The target is a KTSC domain-containing protein from the PVC group, possibly a single domain of it: MRKNIGWQEKTDDAKYQIRVIFDGGGKLLWRRISKAMERWEPFEPTPEHWQILLEKTKARYVRRQAPYKDLQLIERRAAENPVPPEP

The starting binder is an antibody Fv: VH: QVQLVQSGAEVKKPGASVKVSCKASGYTFTSHYMHWVRQAPGQGLEWMGYINPNSGGTSYHQNFKDRVTMTRDTSISTAYMELSRLRSDDTAVYYCARGFSDDVTSTFLDIWGQGTTVTVSS VL: DIVMSQSPSSLSASVGDRVTITCKSSQSVYDEDNDMILLAWYQQKPGKSPKLLIYWNDSRESGVPDRFSGSGSGTDFTLTISSLQPEDFATYYCQQSLDYFTFGQGTKLEIK

A model of the two together, with the target as the first chain:
């Protein structure tokens, strides 16, 4: 079974459930759903989404619920998608 | 609009079986798990199980596991629940109820059928 | 099984009252993998099927008046009706969906 990490995200219009699926081979599938939607939809993660995933992955690693290779993968991907600095 | 319409009331004798239908309309039938919940007279709600209408996969509460069968026919958007070896304490209103999404995790039952009264008496 | 215990079993209240119904679970209904609380509230009027009020602990279903709110954490959850209306006469059920599905035994609300 593919593992996942998820969280909820509130926007002005809706509450979304976010789900990131580890699809093997370093592939990640980003999906979201709101109450108004019938199915999970793929979406493009923002730099902020990568930071949340990194935080969640670190927490799982500390709890011995994720391998170090997953943490390394997410650290690299988050670094490739940095949050823009504010002047 | 989104609707679940169930078959009519049934009167059965102990030892018989009953099959209740639940026809869905107004949404994509295969995109939502279908649950069955019953309610004995004057009692609360008791979850019986669910079916994934896309795959046909089921999961049943242990109290019903050896007596219940849940099926569906995707060509007519209809789910079925069959309960065998009926006893008088199976007298209840039986509801179908739609799950939130195509995933059983993180779910709740947002649309309910009108209920089907099943009476089991000698 | 996760046991859901509601209190009170029944109550009477007047139009305009603030009403609170509680629900306690025998263990956490927090989904760590998805960072969410898997608790819902349903309203059932006599002779009718249940109707979803609140999902994911504190989210109101579409068409549900804003006088209904859900809250709680851990194992303790509440449904609040901020100003009771005559149409709120019903039985209310909480439900967990972390480990299969379990309903509370219900709370019957009578309006005077």
């Amino acid at each position: 079974m593919r593992k996942n990490i998820g969280w909820q995200e509130k926007t002005d219009d809706a509450k979304y459930q976010i789900r990131v699926i580890f699809d093997g081979g370093g592939k990640l599938l980003w999906r979201r759903i709101s109450k108004a939607m019938e199915r999970w939809e793929p979406f493009e993660p923002t730099p902020e989404h990568w930071q949340i995933l990194l935080e969640k992955t670190k927490a799982r690693y500390v709890r011995r619920q994720a391998p170090y290779k997953d943490l390394q993968l997410i650290e690299r991907r988050a670094a490739e998608n940095p949050v823009p600095p504010e002047p | 609009q989104v609707q679940l319409v169930q078959s009519g009331a049934e009167v059965k004798k102990p030892g018989a079986s009953v099959k209740v239908s639940c026809k869905a309309s107004g949404y994509t039938f295969t995109s939502h798990y279908m649950h069955w919940v019953r309610q004995a007279p004057g009692q609360g709600l008791e979850w019986m199980g669910y079916i994934n209408p896309n795959s046909g996969g089921t999961s049943y509460h242990q109290n019903f596991k050896d007596r219940v069968t849940m099926t569906r026919d995707t060509s007519i958007s209809t789910a079925y629940m069959e309960l065998s070896r009926l006893r008088s304490d199976d007298t209840a209103v039986y509801y179908c109820a739609r799950g939130f999404s195509d995933d059983v995790t993180s779910t709740f039952l947002d649309i309910w059928g009108q209920g089907t009264t099943v009476t089991v008496s000698s | 099984d996760i046991v859901m215990s509601q209190s009170p079993s029944s109550l009477s209240a007047s139009v305009g009252d603030r009403v609170t119904i509680t629900c306690k679970s025998s263990q956490s209904v927090y989904d760590e993998d998805n960072d969410m609380i898997l608790l819902a509230w349903y309203q059932q009027k006599p002779g009718k099927s249940p109707k979803l009020l609140i999902y994911w602990n504190d989210s109101r279903e579409s068409g549900v008046p804003d006088r209904f709110s859900g809250s709680g954490s851990g194992t303790d959850f509440t449904l609040t009706i901020s100003s009771l209306q005559p149409e709120d006469f019903a039985t209310y059920y909480c439900q967990q969906s972390l480990d299969y599905f379990t309903f509370g035994q219900g709370t019957k609300l009578e309006i005077k």

The site spans strands (including N4 to Q8, K15, Q17 and R19), a loop running from S34 to W40, and the helical residues K56, R60 and R63. Numbering is sequential along each chain. Binder residues carry VH or VL, and unprefixed residues belong to the target. All structures and effects here are computed predictions, untested by experiment. Each step is compared with the parent sequence, the best design up to that point.

## Step 1: VH S31A/VL Y55V

With VH S31A/VL Y55V, predicted binding suffers. The mutations remove a hydroxyl from CDR-H1 and an aromatic ring from the framework. Neither the start nor the variant docks reliably, so contacts cannot tell us why, and the start remains the parent sequence.

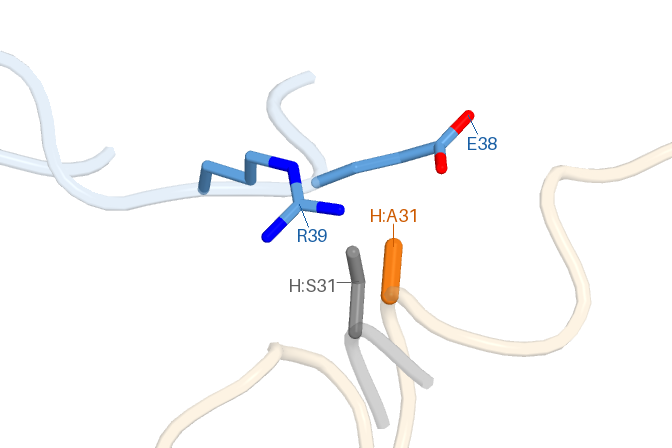
VH S31A is shown near target E38 and R39, with the old side chain gray, the new one orange and target residues blue. The close-ups each come from a single predicted structure, whose polar contacts are dashed; some don't hold up in repeat predictions, and the text doesn't count them.

## Step 2: VH Y27F/VL D58L

Consider VH Y27F/VL D58L, which is predicted to worsen binding. CDR-H1 loses a hydroxyl and CDR-L2 trades an acid for a hydrophobe. Again there is no trustworthy complex to interpret, and both mutations are dropped.

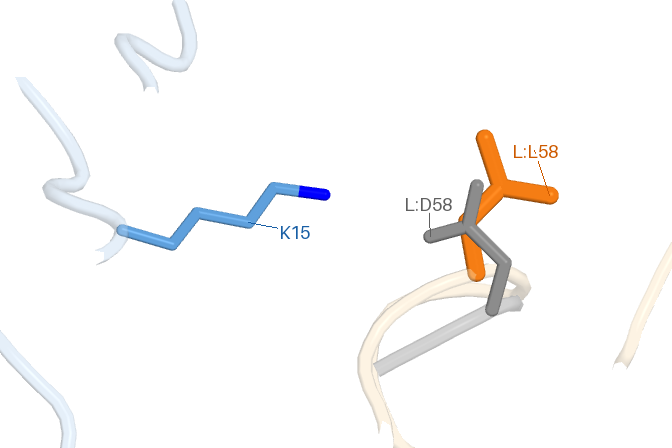
VL D58L is shown with target K15.

## Step 3: VL D33R

Within CDR-L1, VL D33R increases predicted affinity and is kept. The Fv now takes up a well-defined position: VL R33 rests against N4, and its backbone hydrogen-bonds to R60 and to the backbone of G6. Arginine's long side chain may help seat the loop along the strand, since simple charge matching would not favor it on so basic a surface.

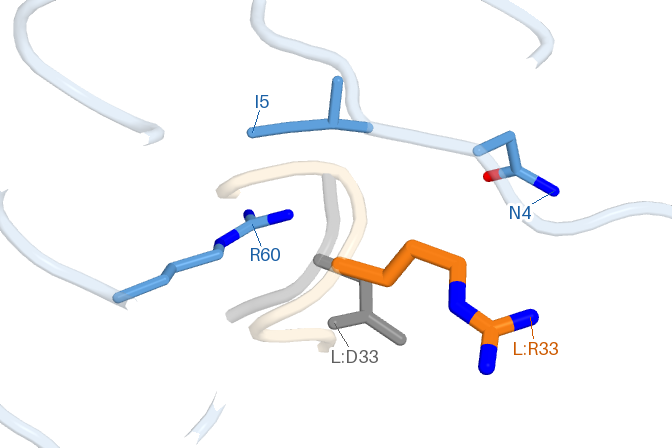
VL D33R is shown with target N4, I5 and R60.

## Step 4: VH D103W/VL N34T

So, VH D103W/VL N34T versus the parent sequence: the variant is predicted to bind far more weakly. In the parent, VH D103 in CDR-H3 forms a salt bridge with R19, while the VL N34 backbone bonds to Q17 and the W7 backbone. The variant cannot be placed reliably and is discarded. The lost charge pair could be responsible, as could a branched threonine distorting the backbone pairing.

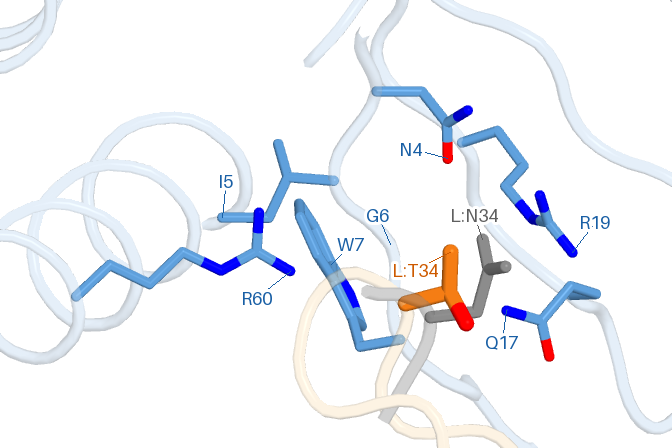
VL N34T is shown amid target residues including W7, Q17 and R19.

## Step 5: VH S101P/VL R33D

The VH S101P/VL R33D variant's computed affinity decreases. In CDR-H3, proline lies against I33 and E38, which serine only grazes. VL D33 keeps the backbone bonds and adds a salt bridge to R60, but leaves N4. Elsewhere, VH F100 loses S34 and K35, and VL M36 loses Q8. The lost packing may outweigh the new charge pair, and the parent sequence stands.

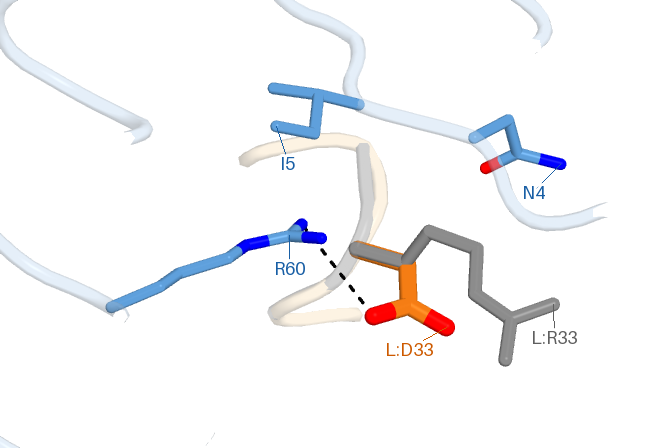
VL R33D is shown with target N4, I5 and R60.

## Step 6: VL Y55M/VL E61N

With VL Y55M/VL E61N, affinity is expected to fall sharply. Both original residues hold K35, the framework tyrosine by packing and the CDR-L2 glutamate by a salt bridge. Without the ring and the charge, no convincing complex emerges, suggesting that this lysine is an anchor. Neither mutation is kept.

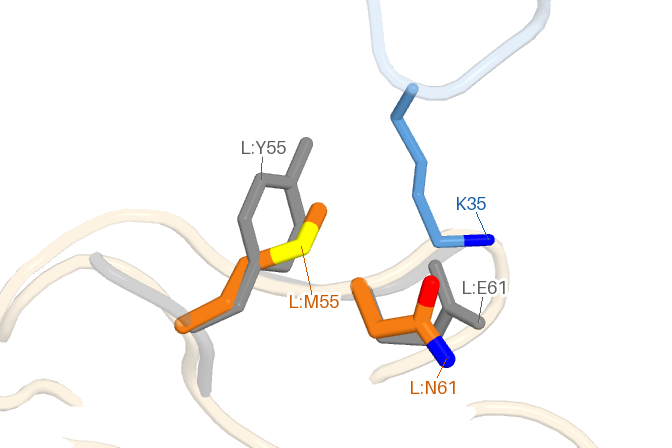
VL Y55M and VL E61N are shown with target K35, with the variant laid onto the earlier design's pose.

## Step 7: VL E32D/VL R33D

As for VL E32D/VL R33D, predicted binding suffers badly. In the parent, VL E32 pairs with R63 and VL R33 lies against N4, whereas the variant has no dependable placement. A shorter acid may fail to reach R63, compounding the loss of the arginine. The pair is dropped.

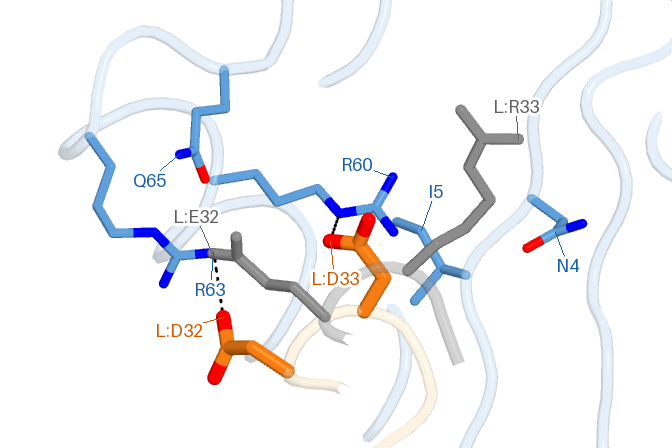
VL E32D and VL R33D are shown with target residues including N4, R60 and R63.

## Step 8: VH S31Y/VL N34D

Consider VH S31Y/VL N34D, which improves modelled binding. Where serine just brushes E38, the CDR-H1 tyrosine lies across E38 and R39, and VH H32 and VH D102 also gain contacts with that loop. VL D34 preserves the backbone bonds and adds a hydrogen bond to N4 and a salt bridge to R19, although VL D35 loses its packing with K56. Either mutation could supply the gain, and both go forward.

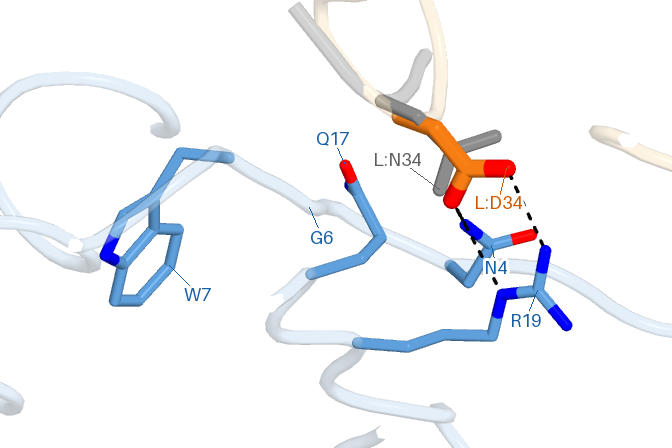
VL N34D is shown with target N4, G6, W7, Q17 and R19.

## Step 9: VH D110W/VL W56S

Within the binder, VH D110W/VL W56S greatly decreases predicted affinity. The new CDR-H3 tryptophan still touches K35 but cannot replace the aspartate's salt bridge. In CDR-L2, serine seems too small to reach Q17 as tryptophan does. The salt bridge from VH D102 to R39 also disappears, and the variant is set aside.

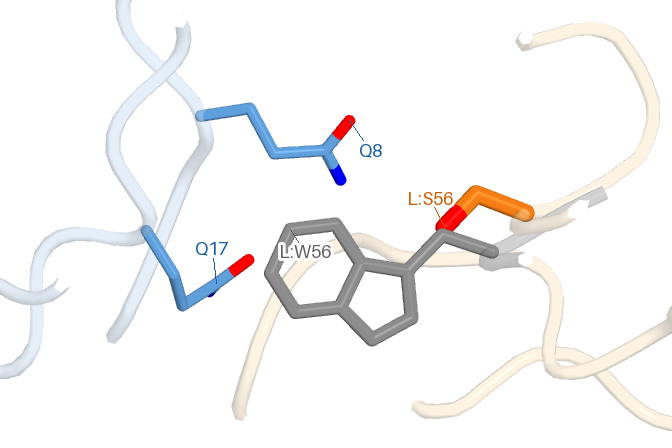
VL W56S is shown with target Q8 and Q17.

## Step 10: VH H32R/VL D34N

So, VH H32R/VL D34N versus the parent sequence: the variant is predicted to bind more tightly, and replaces it. VH R32 exchanges histidine's contacts with E38 for a hydrogen bond to the M37 backbone, while VH T28 now bonds to E38 and VH Y31 to R39.

Restoring VL N34 gives up the N4 bond and R19 salt bridge but retains the backbone pairing, so the acid appears dispensable. VL R33 also loses both a hydrogen bond and a like-charge encounter with R2. A better-seated CDR-H1 is a plausible explanation, though the two effects cannot be separated.

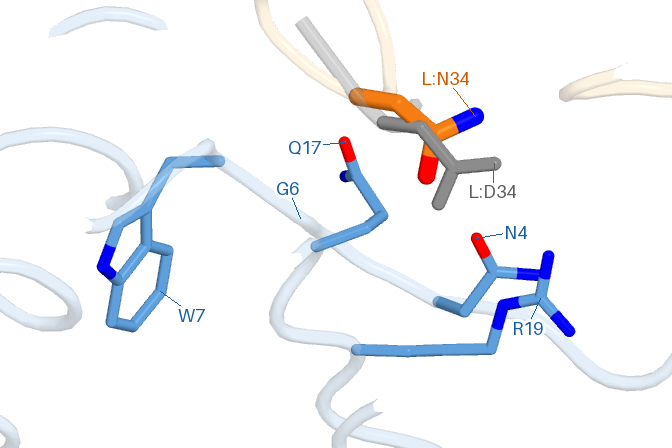
VL D34N is shown with target N4, G6, W7, Q17 and R19.

## Step 11: VH F108D/VL N34Y

The VH F108D/VL N34Y variant's predicted affinity drops. In CDR-H3, aromatic packing against K35 becomes a salt bridge. VL Y34 bonds to N4 and spreads over N4, G6 and R19, but the backbone bonds to W7 and Q17 are gone, and its neighbors lose packing too. The bulky ring may pry the loop off the strand. The parent sequence stays.

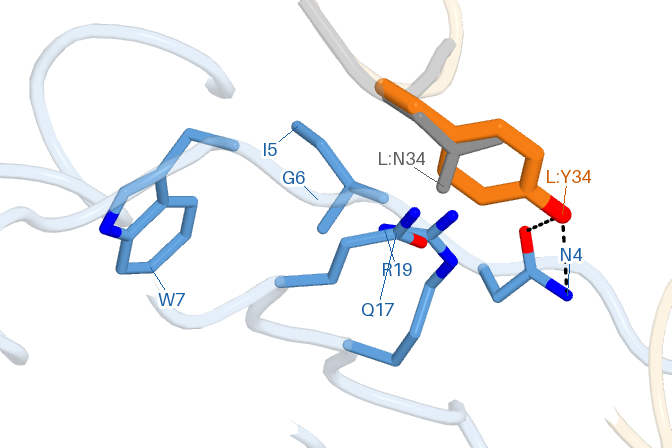
VL N34Y is shown with target residues including N4, G6, W7 and R19.

## Step 12: VH T28H

With VH T28H, affinity is expected to stay about the same. Histidine preserves this CDR-H1 position's hydrogen bonding to E38 and adds some packing, while VH R32 reaches the E38 backbone. The extra contacts bring no evident benefit, so threonine remains.

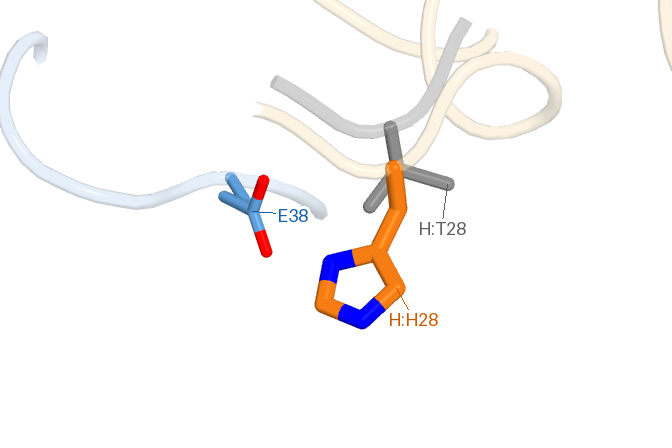
VH T28H is shown with target E38.

## Step 13: VH D103E

On the matter of VH D103E, predicted binding is essentially unaffected. The longer acid still pairs with R19 and now touches M1, while VL D35 loses packing with K56. Charge seems to matter more than length here, and aspartate is retained.

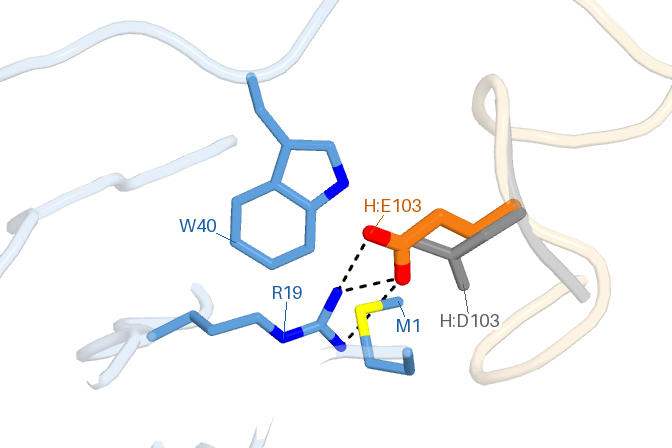
VH D103E is shown with target M1, R19 and W40.

## Step 14: VH Y31S/VL M36Q

Consider VH Y31S/VL M36Q, which worsens computed binding. Serine gives up the tyrosine's packing with E38 and R39 and its hydrogen bond to R39. In CDR-L1, glutamine bonds to Q17 but lacks methionine's fit against Q8 and Q17. Lost packing at either site could account for the result, and neither mutation goes forward.

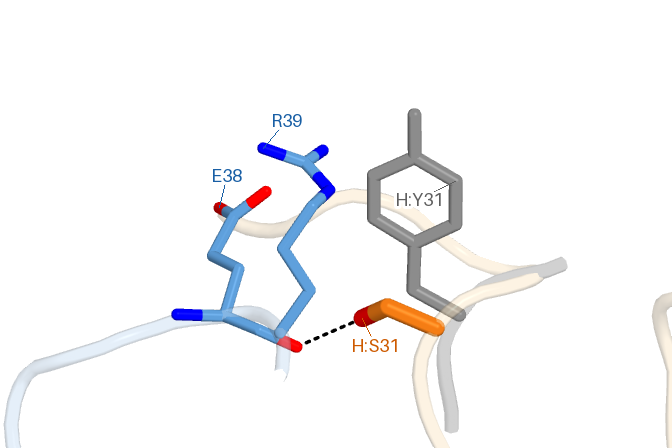
VH Y31S is shown with target E38 and R39.

## Step 15: VL M36H/VL W56Y

Within the binder, VL M36H/VL W56Y sharply lowers predicted affinity. Histidine keeps Q8 but loses Q17, and tyrosine only skims a surface where tryptophan covers Q8, K15 and Q17. The backbone bond from VL N34 to W7 also breaks, hinting that this packing supports the strand pairing. The variant is discarded.

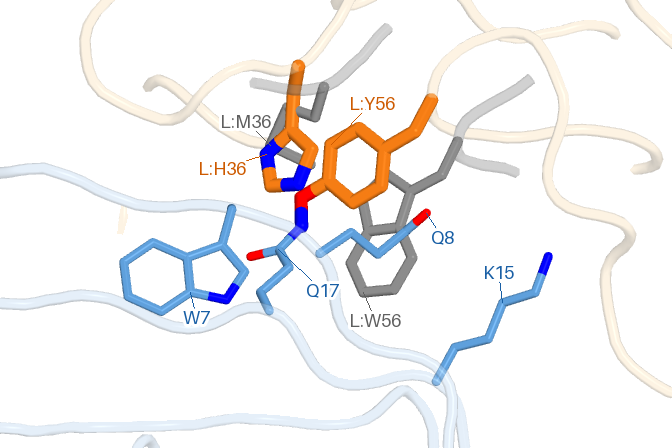
VL M36H and VL W56Y are shown with target W7, Q8, K15 and Q17.

## Step 16: VH S106G

So, VH S106G versus the parent sequence: they are predicted to bind about equally. This CDR-H3 serine makes only glancing contact with Q17 and glycine makes no lasting contact, so there is probably little to lose. Serine stays.

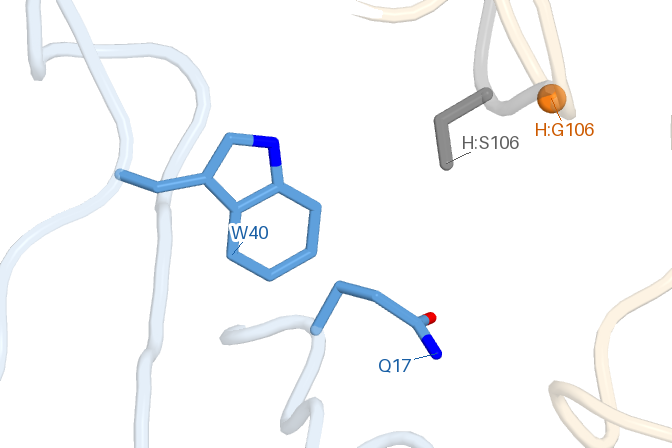
VH S106G is shown with target Q17 and W40.

## Step 17: VH S106V/VL E61D

The VH S106V/VL E61D variant's predicted affinity increases, and both mutations are kept. Valine sets a hydrophobic surface against W40, and VL D61 maintains the K35 salt bridge. VH D102 gains a hydrogen bond to W40 and VH R32 gains one to the E38 backbone, while VL R33 loses its bond to R60. The W40 packing is an attractive explanation, but the shorter acid may contribute.

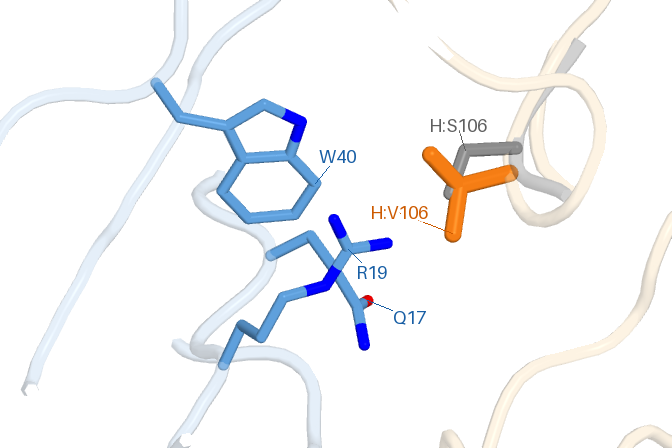
VH S106V is shown with target Q17, R19 and W40.

## The best design and what the target favors

The step 17 variant ranks highest, with predicted binding far better than the start and a confidently modelled interface. It carries VH S31Y/VH H32R/VH S106V and VL D33R/VL E61D: VH: QVQLVQSGAEVKKPGASVKVSCKASGYTFTYRYMHWVRQAPGQGLEWMGYINPNSGGTSYHQNFKDRVTMTRDTSISTAYMELSRLRSDDTAVYYCARGFSDDVTVTFLDIWGQGTTVTVSS VL: DIVMSQSPSSLSASVGDRVTITCKSSQSVYDERNDMILLAWYQQKPGKSPKLLIYWNDSRDSGVPDRFSGSGSGTDFTLTISSLQPEDFATYYCQQSLDYFTFGQGTKLEIK

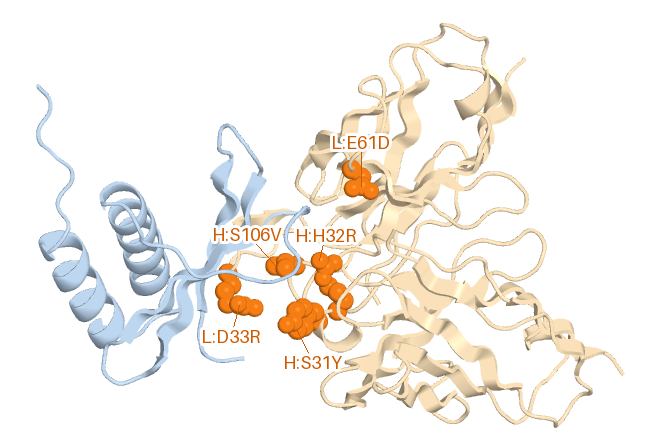
The final complex is shown with the target pale blue, the binder pale orange and the side chains that differ from the start as orange spheres.

The predictions favor a CDR-L1 that pairs its backbone with G6 and W7. Arginine is preferred to aspartate at VL 33, the only gain traced to a single mutation, and either asparagine or aspartate fits at VL 34. They also favor acids facing the target's basic side chains: VL E32 at R60 and R63, VL D35 at K56, VL D58 at K15, and either acid at VH 103 for R19.

K35 appears best served by rings and charges together, with VH F100, VH F108 and VL Y55 around it and VH D110 and VL D61 forming salt bridges. Large nonpolar side chains, VL M36 and VL W56, suit the surface around Q17. The stretch from M37 to W40 takes hydrogen bonds from VH T28, VH Y31, VH R32 and VH D102, with packing from VH Y31 and VH V106.

The predictions argue against stripping the rings or acids around K35, shrinking VL W56, making VL 36 polar, or placing a branched or bulky residue at VL 34, though each warning rests on paired mutations. An added salt bridge is no guarantee of better predicted binding when packing or backbone bonds are lost along with it.